A minibinder against a bacterial uracil-DNA glycosylase-like protein

A loop proline, set between a serine and an alanine, was the landmark of the site studied here. The target, a bacterial protein containing a uracil-DNA glycosylase-like domain, presented it on a surface made largely of loops. All structures and outcomes were computed rather than measured, with each mutation judged by how a structure prediction model scored the interface.

Target sequence: MHICWMDGGRGDLIMVIHPIEPIYDKSSKILILGSFPSVKSREEGFFYGHKQNRFWKVVSGVFEEEEPGTIEEKKALLIRNKIALWDVIQSCDIVGSSDSSITNVVPNDLSRILNTADIKTIYVNGKTALKYYEKYTGPVIKRPAICLPSTSPANAAWNKEKLLSAWEIIKKY

Starting binder sequence: QDLPEEFQKQLEELTKKYEKELPKSRAAADKYYKELQEIVAKNLKKYPEFKEQFDIVLEMTKEEAPALQ

Co-folded model of the target and the binder:
């Protein structure tokens, strides 16, 4: 019996590259980092694209603004509230479609953002982002990050109200 | 929008059970996911209207859990 390797089994190890440019400008005062965009976010072409991810609901809620619907509205929300947004990982190798196989991590170079804006505080969205930040980014830029509870639907023990309460800290810099 | 409080509490307890081992161990991640599936199956019987949200929790947990290694 010949197993068909062409369905992804044979060319399993592939490099994936972060396809989304960071959002920031000179006015940015905080930086929020995820680990790497989900499959849905990569398909949608913007951060936190999964409908069930609470990121946009939580950030807009913290600032008492309407939840943005379009990419341009999302960018405007971030810039208006002095938030820079990116992820820790620029590229990694993955076997098939399984994130469990992540190897050869290349972190994003944050100097683009840090040299442009006076970032007072760096936050990471979830413990996975914290893990990669501390391993690859923190030692290089010599700055700590504050870990926030993940907005992912996988973090279901954290309802919207708990997330709003924990994320309130981003209003201060 | 929010999943039932009973489920949220059960998930909080499950997370605490594996909290120290999840960053270090694929075996712990596999056990966590299996116990999560059992919790979802039990709650789905009681709260069938949340099926789609439960399915998303399972899907995203599977996608994200390996990154803790």
């Amino acid at each position: 019996m010949h197993i068909c390797w062409m369905d992804g089994g044979r060319g399993d190890l592939i490099m994936v590259i972060h396809p989304i440019e960071p959002i920031y400008d000179k006015s940015s005062k905080i930086l929020i980092l995820g680990s790497f965009p989900s499959v849905k976010s990569r398909e949608e072409g913007f951060f936190y694209g999964h409908k069930q991810n609470r990121f946009w609901k939580v950030v807009s809620g913290v600032f008492e603004e309407e939840e943005p619907g379009t990419i341009e509205e999302k960018k405007a929300l971030l810039i208006r509230n002095k938030i820079a947004l990116w992820d820790v990982i620029q590229s990694c190798d993955i076997v098939g479609s399984s994130d469990s196989s992540i190897t050869n991590v290349v972190p994003n170079d944050l100097s683009r953002i840090l040299n442009t804006a006076d970032i007072k505080t760096i936050y990471v969205n979830g413990k996975t982002a914290l893990k990669y930040y501390e391993k690859y980014t923190g030692p290089v830029i010599k700055r700590p990050a504050i870990c926030l509870p993940s907005t992912s639907p996988a973090n279901a023990a954290w309802n919207k109200e708990k997330l709003l309460s924990a994320w309130e800290i981003i209003k201060k810099y | 929008q929010d999943l039932p409080e009973e489920f949220q509490k059960q998930l909080e307890e499950l997370t605490k059970k594996y909290e120290k081992e999840l960053p270090k161990s694929r075996a712990a991640a596999d056990k966590y996911y299996k116990e999560l599936q059992e919790i979802v199956a039990k709650n789905l019987k009681k709260y069938p209207e949340f099926k789609e949200q439960f399915d998303i929790v399972l899907e995203m947990t599977k996608e994200e859990a390996p990154a803790l290694q």

The 69-residue binder met the target through three helices, the third laying Ile56 and Met60 against that proline, Pro153. Each step mutated the best binder so far, called the parent, and was compared with it.

1. Leucine 11, which rested on target Ala156 and Ala157 from the first helix, was changed to valine. The variant ranked higher and became the parent. Val11 kept only the Ala156 contact, so a shorter side chain may have fitted this loop more comfortably.

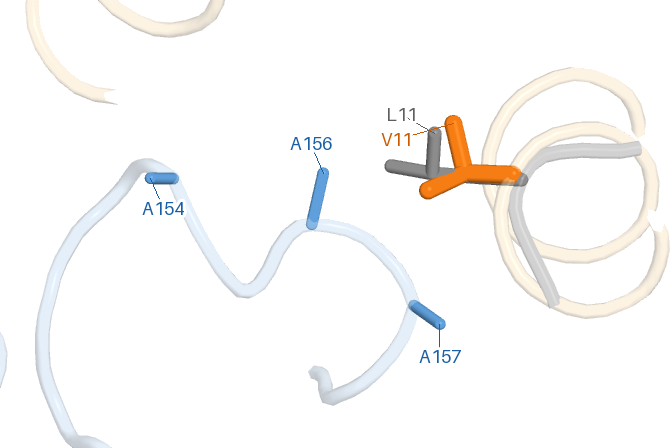
Leucine 11 to valine near target Ala156 and Ala157, with the old side chain gray, the new one orange and target residues blue. Throughout, dashed lines are the polar contacts of just the one model drawn; a bond that most other predictions lack is treated as absent in the text.

2. Glutamate 64, hydrogen-bonded to target Ser152 from the third helix, became asparagine. This was computed to be strongly unfavorable. Asn64 lay against target Asp99 instead, the binder shifted, and its Glu63 lost a hydrogen bond to the backbone of target Val39. The shorter, neutral amide probably could not replace the carboxylate at the serine hydroxyl.

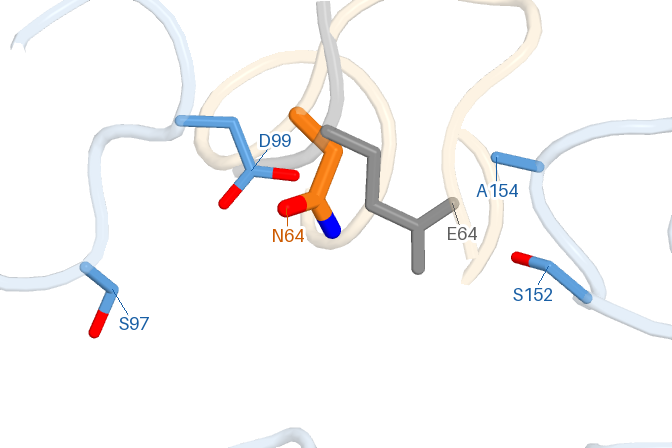
Glutamate 64 to asparagine, with target Asp99 and Ser152.

3. Aspartate 2 to serine, glutamate 64 to histidine and alanine 65 to asparagine came together. Asp2 had leaned on target Asn159, Glu64 had bonded to target Ser152, and Ala65 had grazed target Asp99. The variant ranked far lower. The model could not place it reliably; losing Glu64 was a plausible cause, though not an isolated one.

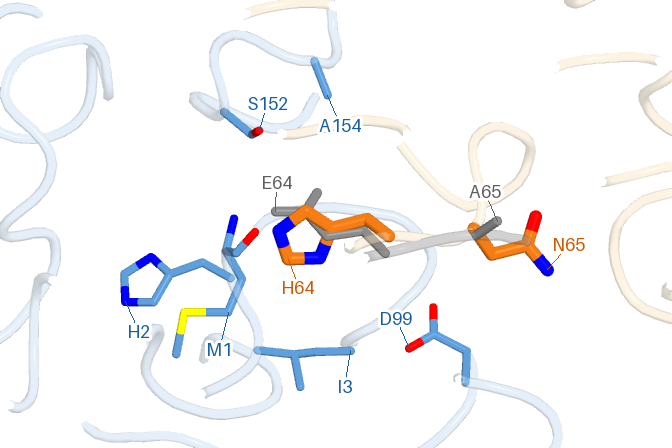
Glutamate 64 to histidine and alanine 65 to asparagine, with target Asp99, Ser152 and Ala154.

4. The mutations were phenylalanine 7 to tryptophan, glutamate 12 to asparagine and glutamate 63 to asparagine. On the target, Phe7 had brushed Ala156, Glu12 had brushed Ala157 and Lys162, and Glu63 had bonded to the Val39 backbone. The set was predicted to destabilize the complex. The binder moved, with its Asn63 meeting target Ser97 and bonding backbone to backbone with target Asp99. New first-helix contacts apparently did not repay the lost Val39 bond and the separation of binder Val57 from target Ala156.

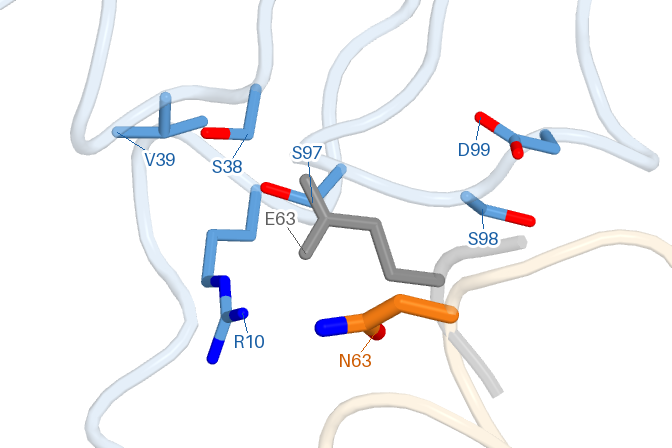
Glutamate 63 to asparagine, with target Val39, Ser97 and Asp99.

5. The third helix received glutamate 63 to valine, alanine 65 to phenylalanine and leucine 68 to phenylalanine. Glu63 had held target Val39, Ala65 had skimmed target Asp99, and Leu68 had lacked a consistent partner. By the score, the result was inferior. In a shifted arrangement, Val63 only grazed target Asp99 and Phe68 target Lys131, while Phe65 found no lasting contact. A hydrogen bond seemed to have been traded for little packing.

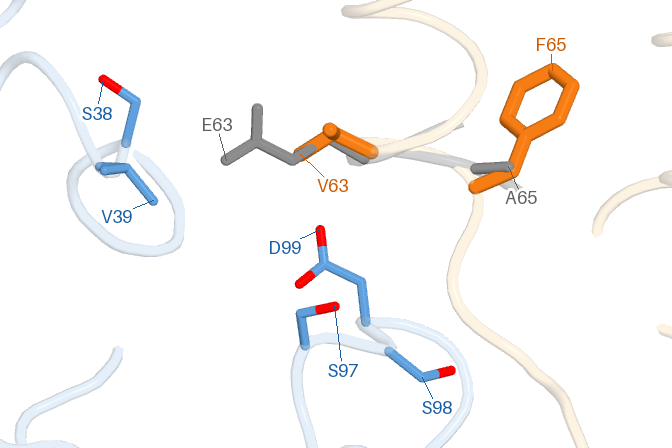
Glutamate 63 to valine and alanine 65 to phenylalanine, with target Val39 and Asp99.

6. Glutamate 12, in light contact with target Ala157 and Lys162, was changed to methionine. The ranking was essentially unchanged, and the parent was kept. Met12 made the same faint contacts, suggesting that the charge here mattered little.

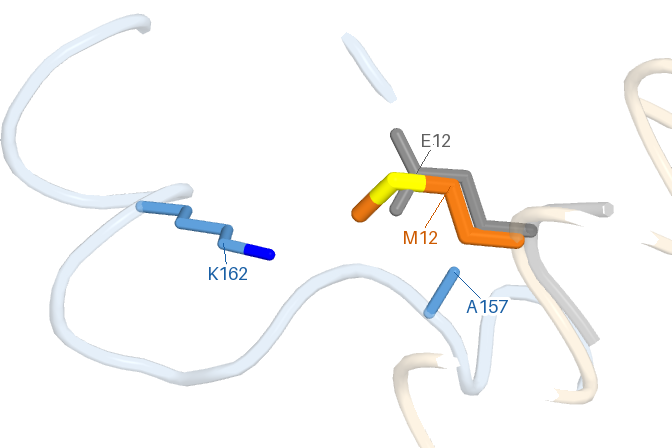
Glutamate 12 to methionine, with target Ala157 and Lys162.

7. This step combined glutamate 12 to glycine, proline 66 to isoleucine and alanine 67 to phenylalanine. Glu12 had lain at the rim, while Pro66 and Ala67, late in the third helix, had rested on target Ser100 and Thr128 respectively. The combination was predicted to stabilize the complex greatly and was carried forward. Phe67 nestled among target Phe36, Ile89, Ile102 and Tyr132, its backbone bonding to that tyrosine. Ile66 reached target Ile94 as well as Ser100, and binder Arg26 gained a bond to the Ser100 backbone. Burying a ring in a hydrophobic pocket beyond alanine's reach was the likeliest explanation, although no mutation was tested alone.

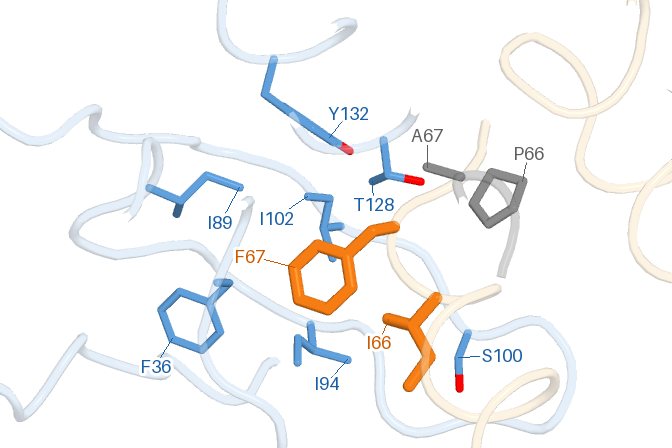
Alanine 67 to phenylalanine and proline 66 to isoleucine, with the old binder overlaid on the new pose, near target Phe36, Ile89, Ile94, Ile102 and Tyr132.

8. Phenylalanine 7 to threonine, arginine 26 to aspartate and leucine 68 to proline followed. From the second helix, Arg26 had lain against target Asp99 and bonded to the Ser100 backbone; Phe7 and Leu68 had touched the target only lightly. The variant ranked far below the parent. Asp26 and Thr7 made no stable contact, and Phe67 lost its bond to target Tyr132. Repulsion between Asp26 and target Asp99 may have contributed, as may distortion of the helix end by proline.

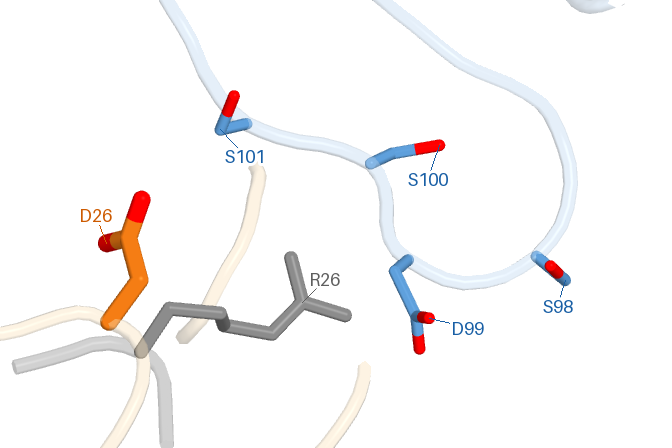
Arginine 26 to aspartate, with target Ser98, Asp99 and Ser100.

9. Glutamate 64, the partner of target Ser152, became phenylalanine. A large destabilization was predicted. Phe64 settled against target Thr128, and the binder's ends gained contacts, but the ring could not reproduce the serine hydrogen bond, which probably mattered more.

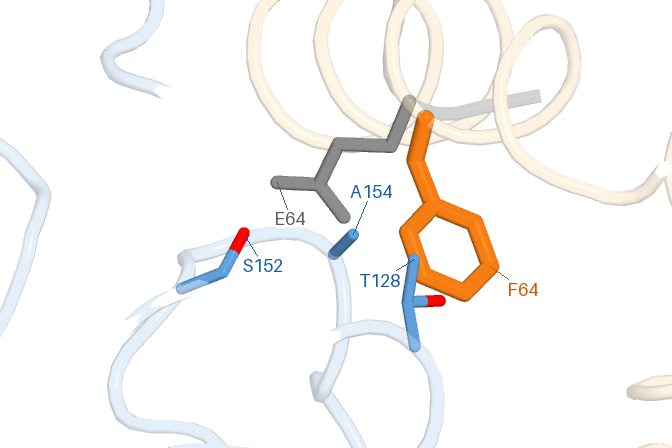
Glutamate 64 to phenylalanine, with target Thr128 and Ser152.

10. Glutamate 19, which just reached target Lys127 from the first helix, was shortened to aspartate. The variant scored about level with the parent and was not retained. Asp19 formed a salt bridge with the lysine, perhaps of little value because water competes for exposed charges.

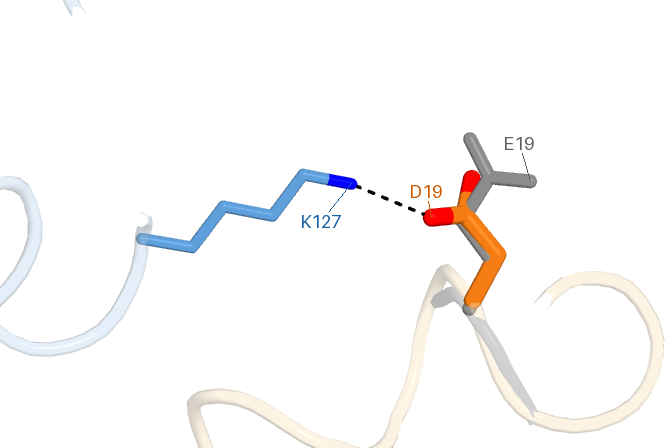
Glutamate 19 to aspartate, with target Lys127.

11. Threonine 61, glancing off target Ala154 from the third helix, became valine. The mutation was computed to be roughly neutral, so the parent stood. Binder Val61 and Met60 both closed against Ala154, but this extra packing apparently added little.

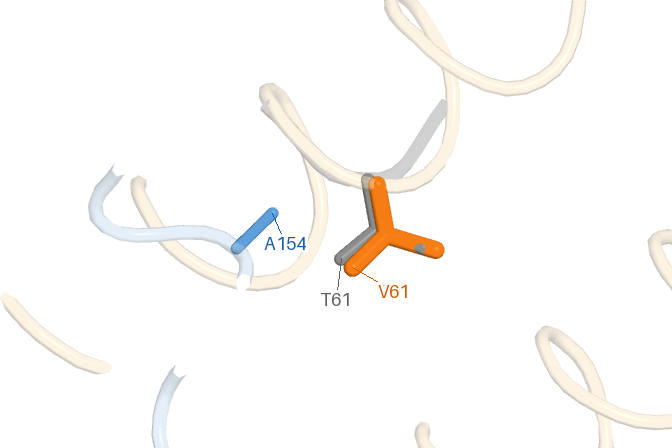
Threonine 61 to valine, with target Ala154.

12. Glutamate 63, which lay against target Ser38 and Val39 and bonded to the latter's backbone, was changed to tyrosine. The design was far inferior by the score. Tyr63 kept the Ser38 contact but bonded to the backbone of target Pro37 instead. As in steps 4 and 5, the Val39 bond was gone, suggesting that this backbone was best served by a carboxylate.

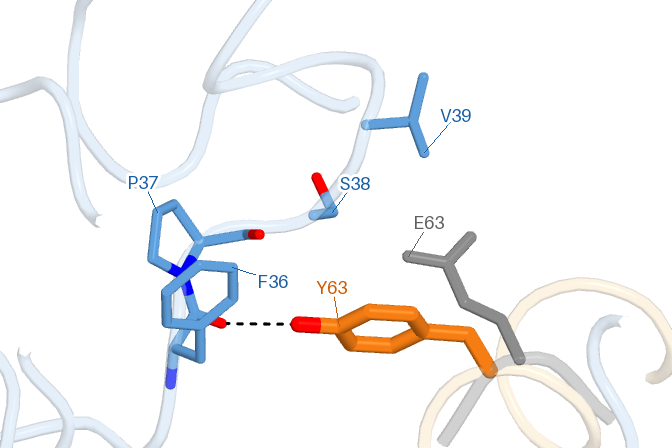
Glutamate 63 to tyrosine, with target Pro37, Ser38 and Val39.

13. Leucine 3 to tyrosine, glutamine 8 to histidine and methionine 60 to alanine were combined. Leu3 had grazed target Ala156, Gln8 had bonded to target Asn159, and Met60 had covered target Pro153. Together they were computed to be unfavorable. Tyr3 pressed on Ala156 and His8 bonded to its backbone, while Ala60 met target Ala154. Uncovering the proline or losing the Asn159 bond could each have been responsible.

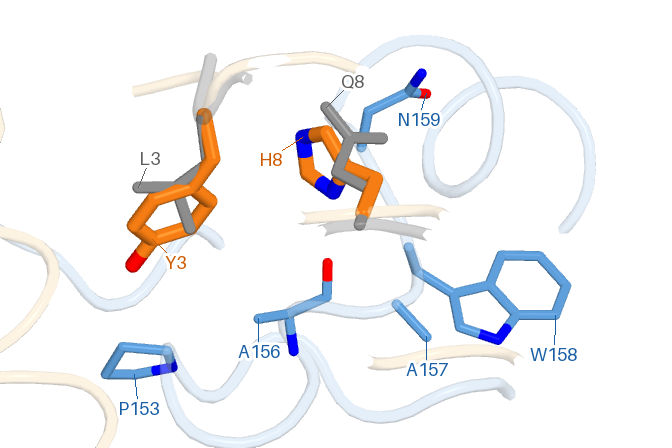
Glutamine 8 to histidine and leucine 3 to tyrosine, with target Ala156 and Asn159.

14. Aspartate 2 to glutamine and glutamate 19 to tyrosine accompanied phenylalanine 67 to leucine. The acidic residues had made only marginal contacts, whereas Phe67 had occupied the hydrophobic pocket. This variant ranked lower. Gln2 bonded to target Glu161, and Tyr19 stayed peripheral. Leu67 touched target Phe36, Ile102 and Thr128 but no longer packed against Ile89 or Tyr132, so poorer filling of the pocket was a possible cause.

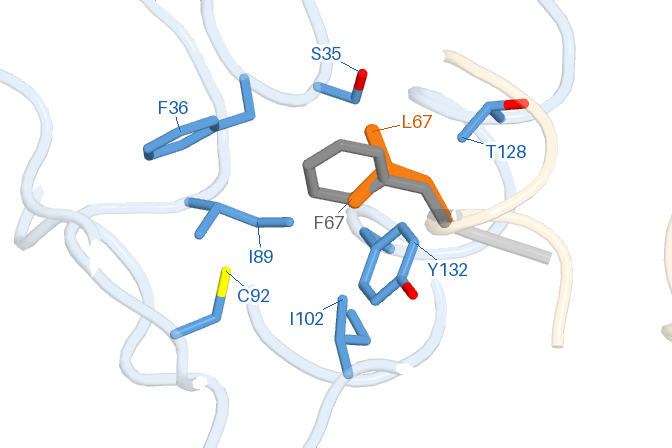
Phenylalanine 67 to leucine, with target Phe36, Ile89, Ile102, Thr128 and Tyr132.

15. Isoleucine 56 to threonine, methionine 60 to phenylalanine and isoleucine 66 to proline altered the third helix. On the target, Ile56 had touched His50, Gln52 and Pro153, Met60 had touched Pro153, and Ile66 had touched Ile94 and Ser100. The variant was superior by the score and replaced the parent. Thr56 kept its neighbors and added a hydrogen bond to Gln52, Phe60 spread across target Ser38, His50, Pro153 and Ala154, and Pro66 lay on target Ser100 and Ser101. The new bond and broader aromatic packing may both have helped, though their shares could not be separated.

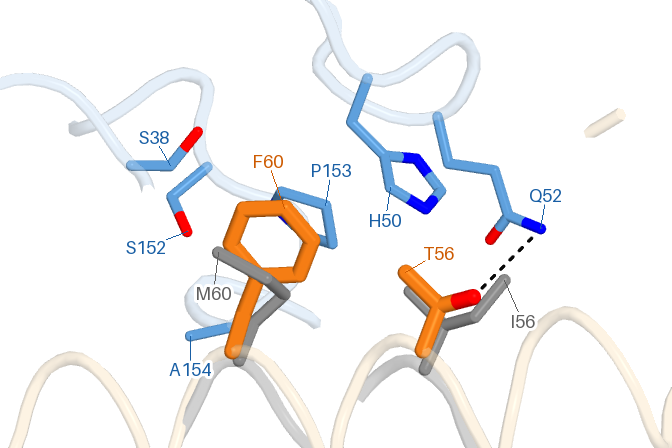
Methionine 60 to phenylalanine and isoleucine 56 to threonine, with target Ser38, His50, Gln52, Pro153 and Ala154.

The design from step 15 was the best overall, ranking far above the start with a confidently predicted interface. It carried Val11, Gly12, Thr56, Phe60 and Phe67, with position 66 returned to proline.

Final binder sequence: QDLPEEFQKQVGELTKKYEKELPKSRAAADKYYKELQEIVAKNLKKYPEFKEQFDTVLEFTKEEAPFLQ

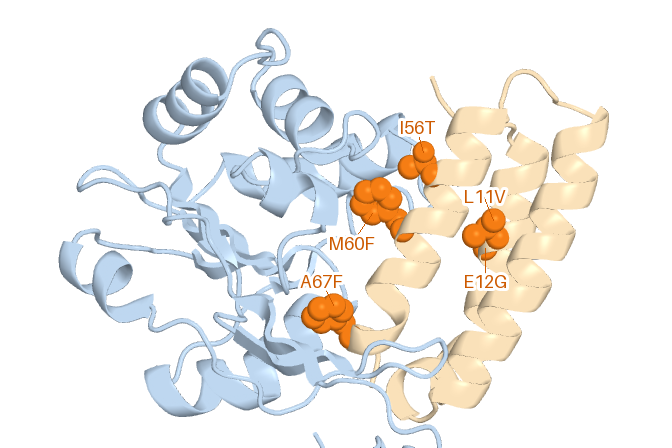
The final complex, with the target pale blue, the binder pale orange and side chains that differ from the start shown as orange spheres.

The predictions favored a binder whose third helix combined polar anchors with aromatic packing. Glutamates were preferred at 63 and 64, bonded to the target's Val39 backbone and Ser152, and these had the clearest support from single mutations. Combined mutations pointed to phenylalanine at 67 for the pocket around target Phe36, Ile89 and Ile102, another at 60 over target Pro153, and a small hydrogen-bonding residue at 56 beside target Gln52. Elsewhere, the better designs had a compact valine at 11 and kept Gln8 and Arg26, while single mutations at 12, 19 and 61 made little difference. The predictions argued against replacing either anchoring glutamate and, less certainly, against an acidic residue at 26 or smaller side chains at 60 and 67.